# Mutating a minibinder against a Varibaculum cambriense NERD domain protein

The target was a NERD domain-containing protein from Varibaculum cambriense, and the sequence used may represent a single domain of it. The binder was a 63-residue minibinder. All structures were modelled, and every statement about binding is a prediction drawn from those models, not a measurement.

Target sequence: MSIYGKGGASASKGGSWAKNEAVAKIGAAGERKVAKALEPYFSSPTSAALFHDLAVPGRRANIDHLIVSGRKVLLLDTKVWKAGFYFTFFSCTFRWGRGKNGPRLERLKHADKKTYQMLTYDLKKFLEPVGAKILTPAVIVLGKGGKAKVGLYRPKGAKAYNLDGFLAKKISRMNLIPPEPAILSTINRLFEF

Starting binder: GERMTKDVYDPNKIDPDNYDRDTFFFPLAIIADFAAKGYDVLVIEVKKDKNGKYYARVTYEPQ

In silico complex, binder last:
Amino acid sequence: MSIYGKGGASASKGGSWAKNEAVAKIGAAGERKVAKALEPYFSSPTSAALFHDLAVPGRRANIDHLIVSGRKVLLLDTKVWKAGFYFTFFSCTFRWGRGKNGPRLERLKHADKKTYQMLTYDLKKFLEPVGAKILTPAVIVLGKGGKAKVGLYRPKGAKAYNLDGFLAKKISRMNLIPPEPAILSTINRLFEF
Amino acid sequence: GERMTKDVYDPNKIDPDNYDRDTFFFPLAIIADFAAKGYDVLVIEVKKDKNGKYYARVTYEPQ
């Protein structure tokens, strides 16, 4: 078995007011879309391992997806963003696109947080002792109402992709081999999924 | 820091129906200009005045 957990499961468990519930449903649907696109690459019992929706010890947020191929560990995060052009300029991330009343630029302060640097630190702490090599995380951005162009988006400690680009340029070029048993065992022991 | 607004008027660069690569360059110029003056841009809205001329309403805050 090479696929573990279920995409979007944690979002369906949360209770919240109506606005937070709608946002959670969109996020869960996005995670399921990415999971469905990834899973064919992990269907063989001799493939790499794919994990969905991992709870990180000591953190409130989950890791959307984790790929373990041999000793290599790749964290994937899914974002569902409005259609538009996303870019990082002067270390600040912006969206340029259509707003309610015409063209609009808006600062995305949450896109500039050190989230991926912090999660990378956690993965190294838990998994490097058993021989893991933690790769640069990938942020997969799905468009809502059209394309979310991310070619100039530069998240801290991660690389941004659209889904089709990630599949073509990263996952298809990865040598997907069975996870090292010690790494798989450690993940099963320390993470919930 | 309080959010502030300023209307930036440049009829030669603002076209809401044509926001491709050249239109994109206009927001970068605004962001850079405000940054040089010690301000962070939060929002730029392209708007039309009563006379039909386009302008940019910039929402910003001190760095």
């Amino acid at each position: 078995m090479s696929i573990y957990g279920k995409g979007g499961a944690s979002a369906s468990k949360g209770g919240s007011w109506a606005k937070n519930e709608a946002v959670a449903k969109i996020g869960a649907a996005g995670e399921r879309k990415v999971a469905k696109a990834l899973e064919p690459y992990f269907s063989s019992p001799t493939s790499a391992a794919l994990f969905h929706d991992l709870a990180v010890p000591g953190r409130r947020a989950n890791i959307d997806h984790l790929i373990v191929s041999g000793r290599k560990v790749l964290l994937l995060d899914t974002k569902v963003w409005k259609a538009g052009f996303y870019f990082t300029f002067f270390s600040c991330t912006f969206r340029w696109g259509r707003g309610k009343n015409g063209p609009r630029l808006e600062r995305l302060k949450h896109a500039d947080k050190k989230t991926y640097q912090m999660l990378t630190y956690d993965l190294k702490k838990f998994l490097e002792p058993v021989g893991a090599k933690i790769l640069t995380p990938a942020v997969i951005v799905l468009g809502k109402g059209g394309k979310a162009k991310v070619g100039l988006y530069r998240p801290k400690g991660a690389k941004a992709y659209n889904l089709d680009g990630f599949l073509a340029k990263k996952i298809s070029r990865m040598n997907l081999i069975p996870p090292e048993p010690a790494i798989l065992s450690t993940i099963n022991r320390l993470f919930e999924f | 820091g309080e959010r502030m607004t300023k209307d930036v008027y440049d009829p030669n660069k603002i076209d809401p129906d044509n926001y491709d690569r050249d239109t994109f360059f206009f927001p970068l110029a605004i962001i850079a200009d405000f940054a040089a003056k010690g301000y962070d841009v939060l929002v730029i809205e392209v708007k039309k005045d009563k006379n039909g001329k386009y302008y940019a309403r910039v929402t910003y805050e001190p760095q």

The site lay mostly on target strands. It offered an aromatic surface (F85, F87, F89, F94, W96 and the loop residue F90) and a stretch running from P103 through R104, L105, E106 and R107 to the helical K109. The binder's first helix covered the aromatics, while its second strand formed backbone hydrogen bonds with target P103, L105 and R107. Each variant was compared with its parent, the best design up to that point.

## P16→L, T23→I and V41→F

For the variant with P16→L, T23→I and V41→F, the predicted strength of binding fell sharply. In the parent, the binder's loop residue P16 rested against target P103, T23 in the helix grazed W96, and V41 in the second strand lay at the fringe of target F94, L105 and R107. The variant could not be placed reliably on the target. Larger side chains may have crowded the interface, but no single mutation could be blamed.

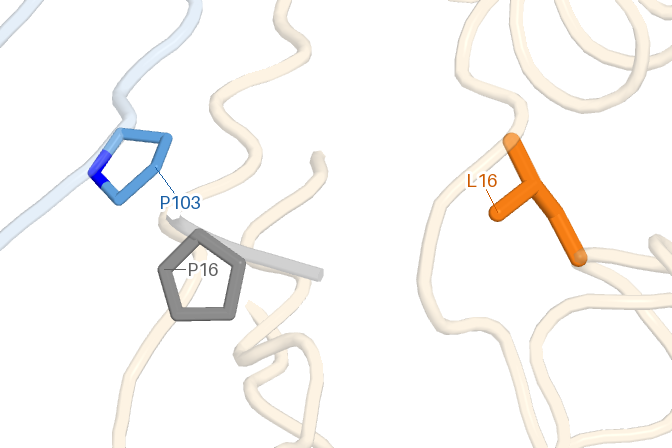
P16→L near target P103, with the variant laid onto the parent's pose (old side chain gray, new one orange, target residues blue). Each close-up shows one of several predicted models, with close polar atoms joined by dashes; the text counts only contacts that most of the models share.

## I31→K

With I31→K in place, the binder was predicted to bind far worse, and modelling found no dependable pose. I31 had reached from the binder's helix into a hydrophobic cluster of target F87, F89, F94 and L105. Lysine probably brought a charge into a place with nothing to compensate for its loss of water. The parent was kept.

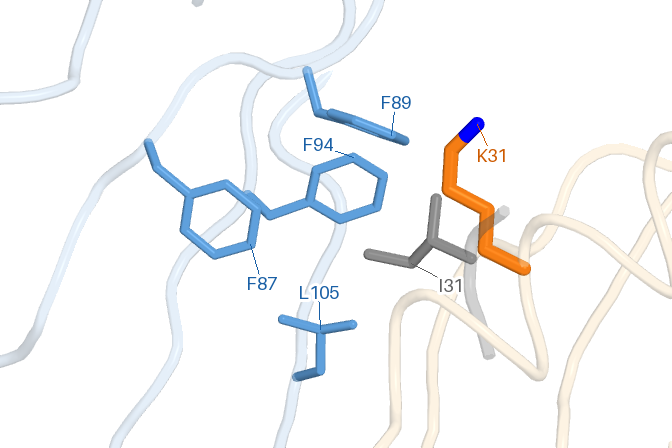
I31→K with target F87, F89, F94 and L105.

## Y19→E, F24→L and V43→W

The binder bearing Y19→E, F24→L and V43→W was predicted to stick far less well than the parent. In its helix, Y19 had lain against target W96, G97 and P103, whereas glutamate found no lasting partner. L24 retained target F85 and F87 but lost the phenylalanine's contact with W96. On the strand, W43 met target E106 instead of R104, and the salt bridge from binder E45 to R104 disappeared. Uncovering W96 may have been costly, though these losses could not be separated.

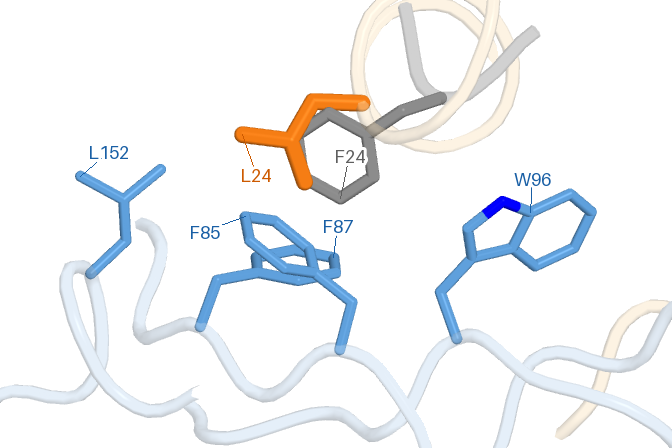
F24→L with target F85, F87, W96 and L152.

## V46→Y

Given V46→Y, the variant was expected to roughly equal the parent in binding. Tyrosine preserved this strand position's backbone hydrogen bond and side-chain contact with target P103, and also reached W96. Elsewhere, binder Y19 gained a hydrogen bond to the backbone of target R98, while binder I31 lost touch with F87. The position evidently had room for a ring, but the mutation was not carried forward.

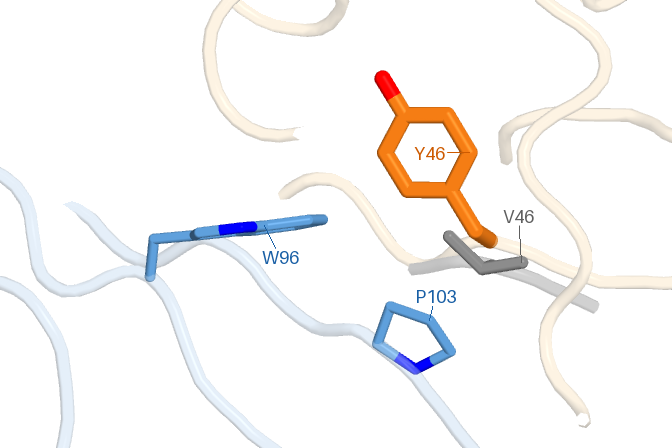
V46→Y with target W96 and P103.

## Y19→F, L42→F and V43→T

The predicted effect of Y19→F, L42→F and V43→T was weaker binding. Binder F19 stayed against target W96 and P103 but no longer met G97. F42 kept the backbone hydrogen bond to target R107 and laid its ring against R107 and K109, while T43 touched E106 as well as R104. Meanwhile, binder P16 left P103 and binder E61 lost its salt bridge to K109. The new ring may have disturbed that lysine, but the grouped mutations left the cause open.

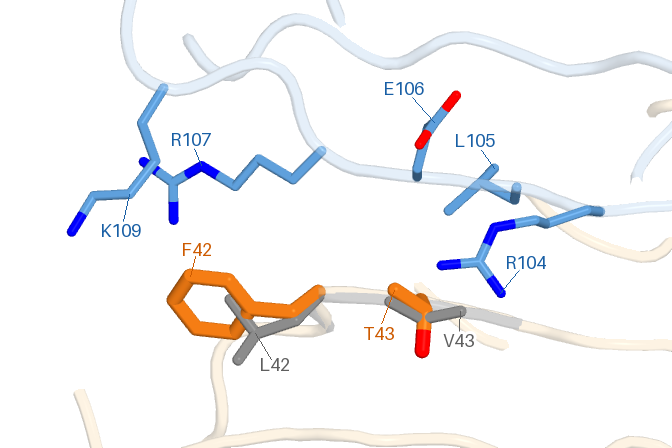
L42→F and V43→T with target R104, L105, E106, R107 and K109.

## P16→S, Y19→F and A35→R

For the variant with P16→S, Y19→F and A35→R, the predicted strength of binding grew. Binder S16 gave up the proline's contact with target P103, and F19 retained only P103 among the tyrosine's partners. In the helix, R35 lay against target F90, as alanine had. Arginine can offer an aromatic ring both a long aliphatic stem and a positive charge, which may have helped. Still, the contacts did not explain the gain, and no mutation was isolated. All three were carried into the new parent.

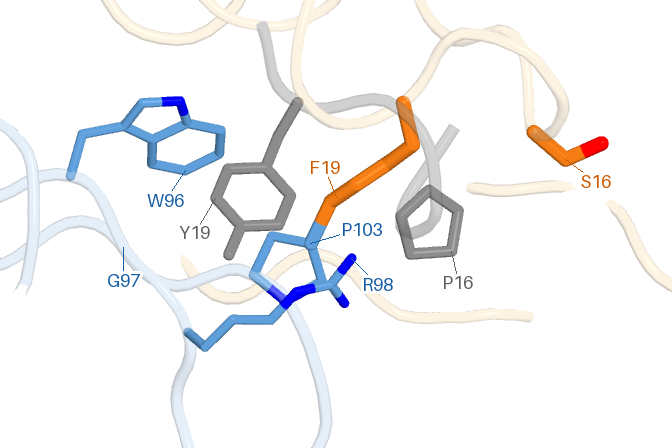
Y19→F and P16→S with target W96, G97, R98 and P103.

## P27→A

With P27→A in place, the binder was predicted to bind better, and this variant became the parent. Proline had pressed against target W96, whereas alanine only brushed W96 and L105. Binder T23 now settled against W96 and E45 lay closer along R104, although V46 lost a contact it had made with W96 in the parent. Proline lacks the amide hydrogen needed for helical hydrogen bonding, so replacing it may have let the helix sit more favorably.

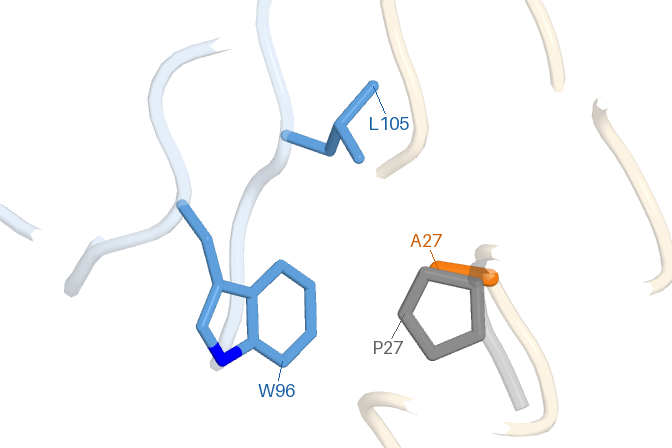
P27→A with target W96 and L105.

## L28→S

The binder bearing L28→S was predicted to stick about as well as the parent. Leucine had extended from the binder's helix onto target F87 and F89, while serine made only glancing contact with F89. Losing this hydrophobic contact cost surprisingly little, perhaps because binder F24 and I31 covered the same rings. The parent kept L28.

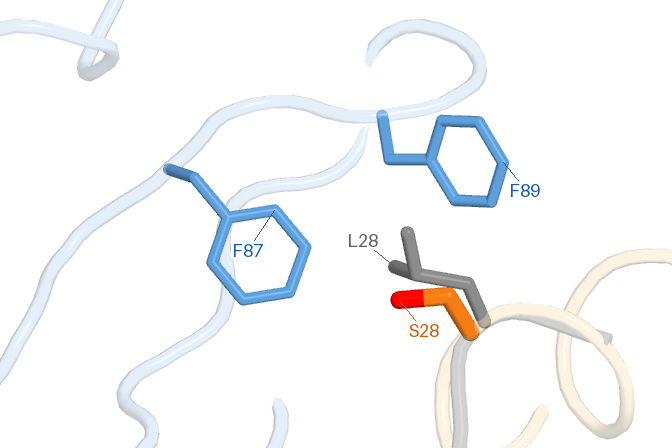
L28→S with target F87 and F89.

## F19→V, F24→I and V41→D

Given F19→V, F24→I and V41→D, the variant was expected to fall far short of the parent in binding, and no credible pose emerged. Binder F19 had covered target P103, and F24 had spanned F85, F87 and W96. Their replacements were smaller and β-branched, a shape less suited to helices. D41 also put a charge where valine had bordered target F94, L105 and R107. Any of these changes could have contributed.

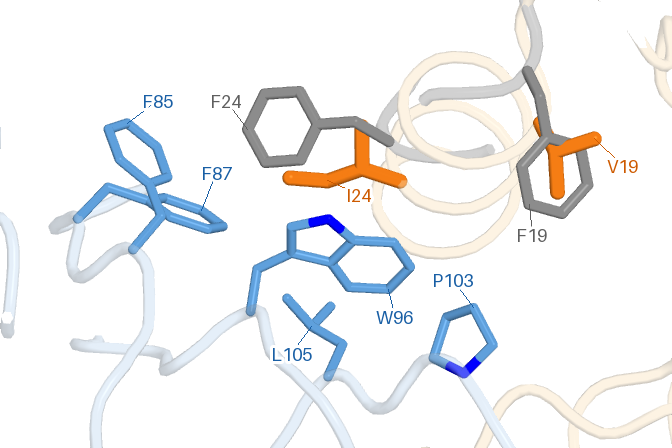
F24→I and F19→V with target F85, F87, W96, P103 and L105.

## F24→M

The computed effect of F24→M was that binding became neither stronger nor weaker. Methionine reached the same target residues as phenylalanine: F85, F87 and W96. A long, flexible, nonpolar side chain thus appeared able to stand in for a ring at this helix position. The parent was unchanged.

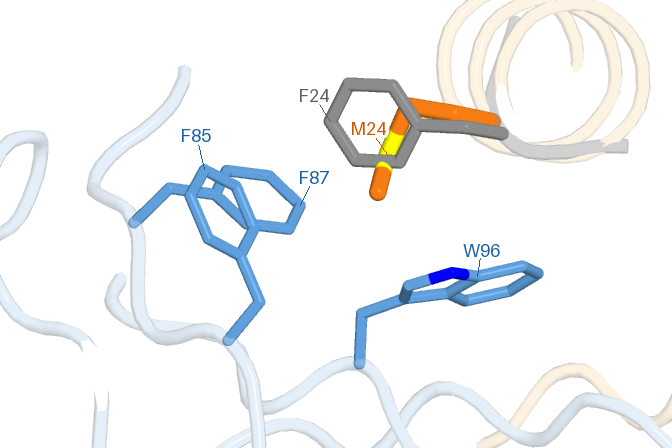
F24→M with target F85, F87 and W96.

## E61→L

For the E61→L variant, the predicted strength of binding held about level. Glutamate on the binder's third strand had formed a salt bridge with target K109, which leucine merely skimmed. The ion pair seemed to add little, as often happens when water competes for both charges. This also made its loss an unlikely sole cause of the decline with Y19→F, L42→F and V43→T. E61 was retained.

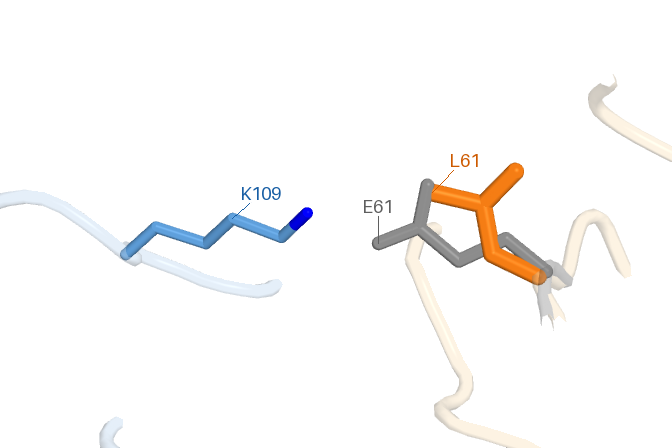
E61→L with target K109.

## D40→P, I44→Y and E61→N

With D40→P, I44→Y and E61→N in place, the binder was predicted to bind worse. P40 gave up the parent's salt bridge with target R107, and N61 lost the one with K109. Binder Y44 kept both the backbone hydrogen bond and the side-chain contact with target L105, and additionally reached W96. Since E61 had seemed dispensable alone, suspicion fell on the proline in the strand, the bulkier tyrosine, or the loss of both salt bridges together.

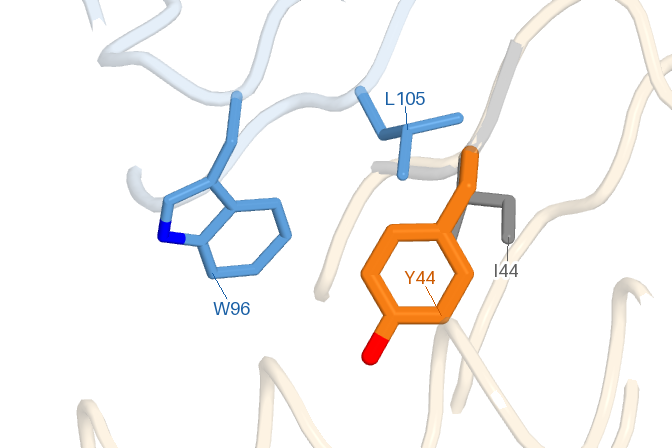
I44→Y with target W96 and L105.

## F24→M, A32→R and I44→P

The binder bearing F24→M, A32→R and I44→P was predicted to stick far less well than the parent, and its pose shifted. P44 lost the backbone hydrogen bond and side-chain contact with target L105. M24 moved off F85 and F87 to sit against W96 and L105, while R32 touched F89 in addition to F90. Binder D20 now met W96 and P103, and L28 met F94, but binder F19, T23 and I31 left P103, W96 and F89, respectively.

F24→M had been tolerated alone. Proline cannot donate a backbone hydrogen bond, so broken strand pairing was the most plausible cause, although I44→P was not isolated.

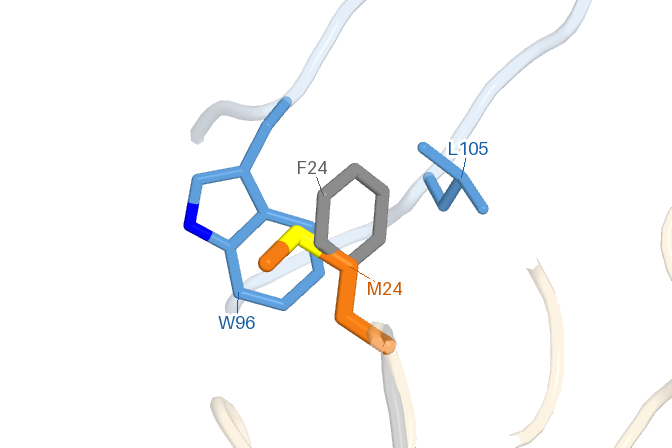
F24→M with target W96 and L105, with the old binder laid onto the new pose.

## A32→L

Given A32→L, the variant was expected to about match the parent in binding. Leucine extended this helix position's contact from target F90 to F89 as well, while binder E45 no longer lay as closely along R104. The added hydrophobic bulk fitted but brought no net gain, so A32 stayed.

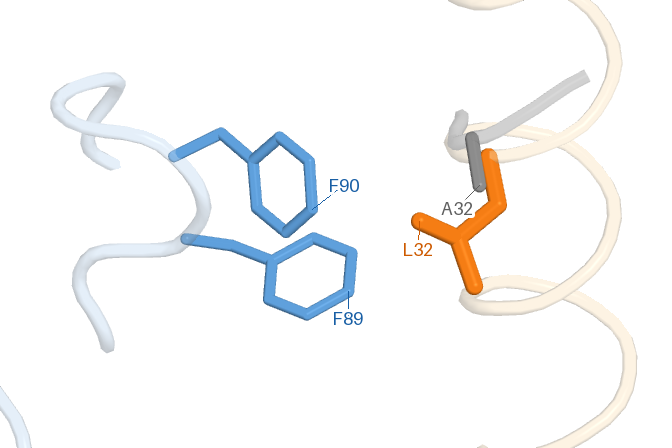
A32→L with target F89 and F90.

## A27→S

The predicted effect of A27→S was little change in binding, and it was not adopted. Serine kept alanine's faint contact with target L105 but not with W96, and binder E45 again eased away from R104. Both residues are small and have an amide hydrogen, consistent with the earlier gain having come from removing proline.

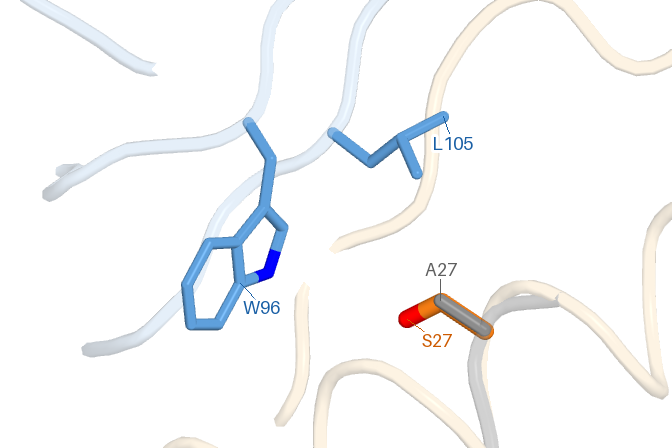
A27→S with target W96 and L105.

## D10→V, S16→P and A29→E

For the variant with D10→V, S16→P and A29→E, the predicted strength of binding stayed about the same, and the parent was kept. Neither the binder's loop positions 10 and 16 nor helix position 29 engaged the target consistently, before or after. Restoring proline without an evident penalty suggested that P16→S had not driven the earlier improvement, though the accompanying mutations left some doubt.

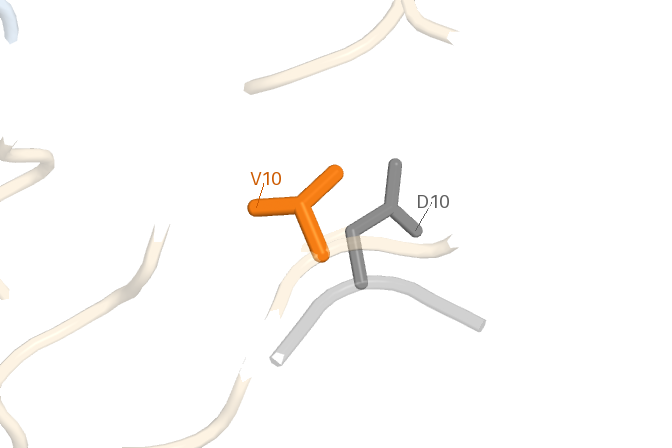
D10→V, with no target residue close enough to be drawn.

## The final design and what the target wants

The best design carried P16→S, Y19→F, P27→A and A35→R. It was predicted to bind far better than the starting binder, and its interface was modelled with confidence.

Final binder: GERMTKDVYDPNKIDSDNFDRDTFFFALAIIADFRAKGYDVLVIEVKKDKNGKYYARVTYEPQ

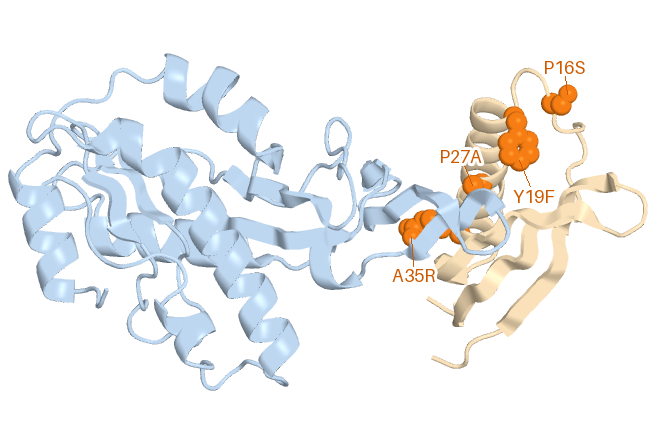
The final complex, with the target pale blue, the binder pale orange and side chains that differ from the start as orange spheres.

The predictions favored a hydrophobic helix face over the target's aromatics. Binder position 31 suited a nonpolar side chain such as isoleucine against target F89, F94 and L105. Position 24 accepted phenylalanine or methionine, each able to span target F85, F87 and W96. Position 27 did better with a small residue, alanine or serine, than with proline. F19 against target P103 and R35 against target F90 belonged to the best design, though neither was tested alone.

The models also favored keeping binder positions 42, 44 and 46 paired through their backbones with target R107, L105 and P103, with isoleucine at 44. Binder D40 and E45 supplied acidic partners for target R107 and R104, while the salt bridge from E61 appeared optional. Extra bulk at 32 or 46 and a smaller residue at 28 made little predicted difference.

The clearest thing to avoid was lysine at 31. With less certainty, because they came only in combinations, the predictions also argued against proline in the pairing strand, leucine or isoleucine at 24, glutamate or valine at 19, and a bulky or charged replacement for V41.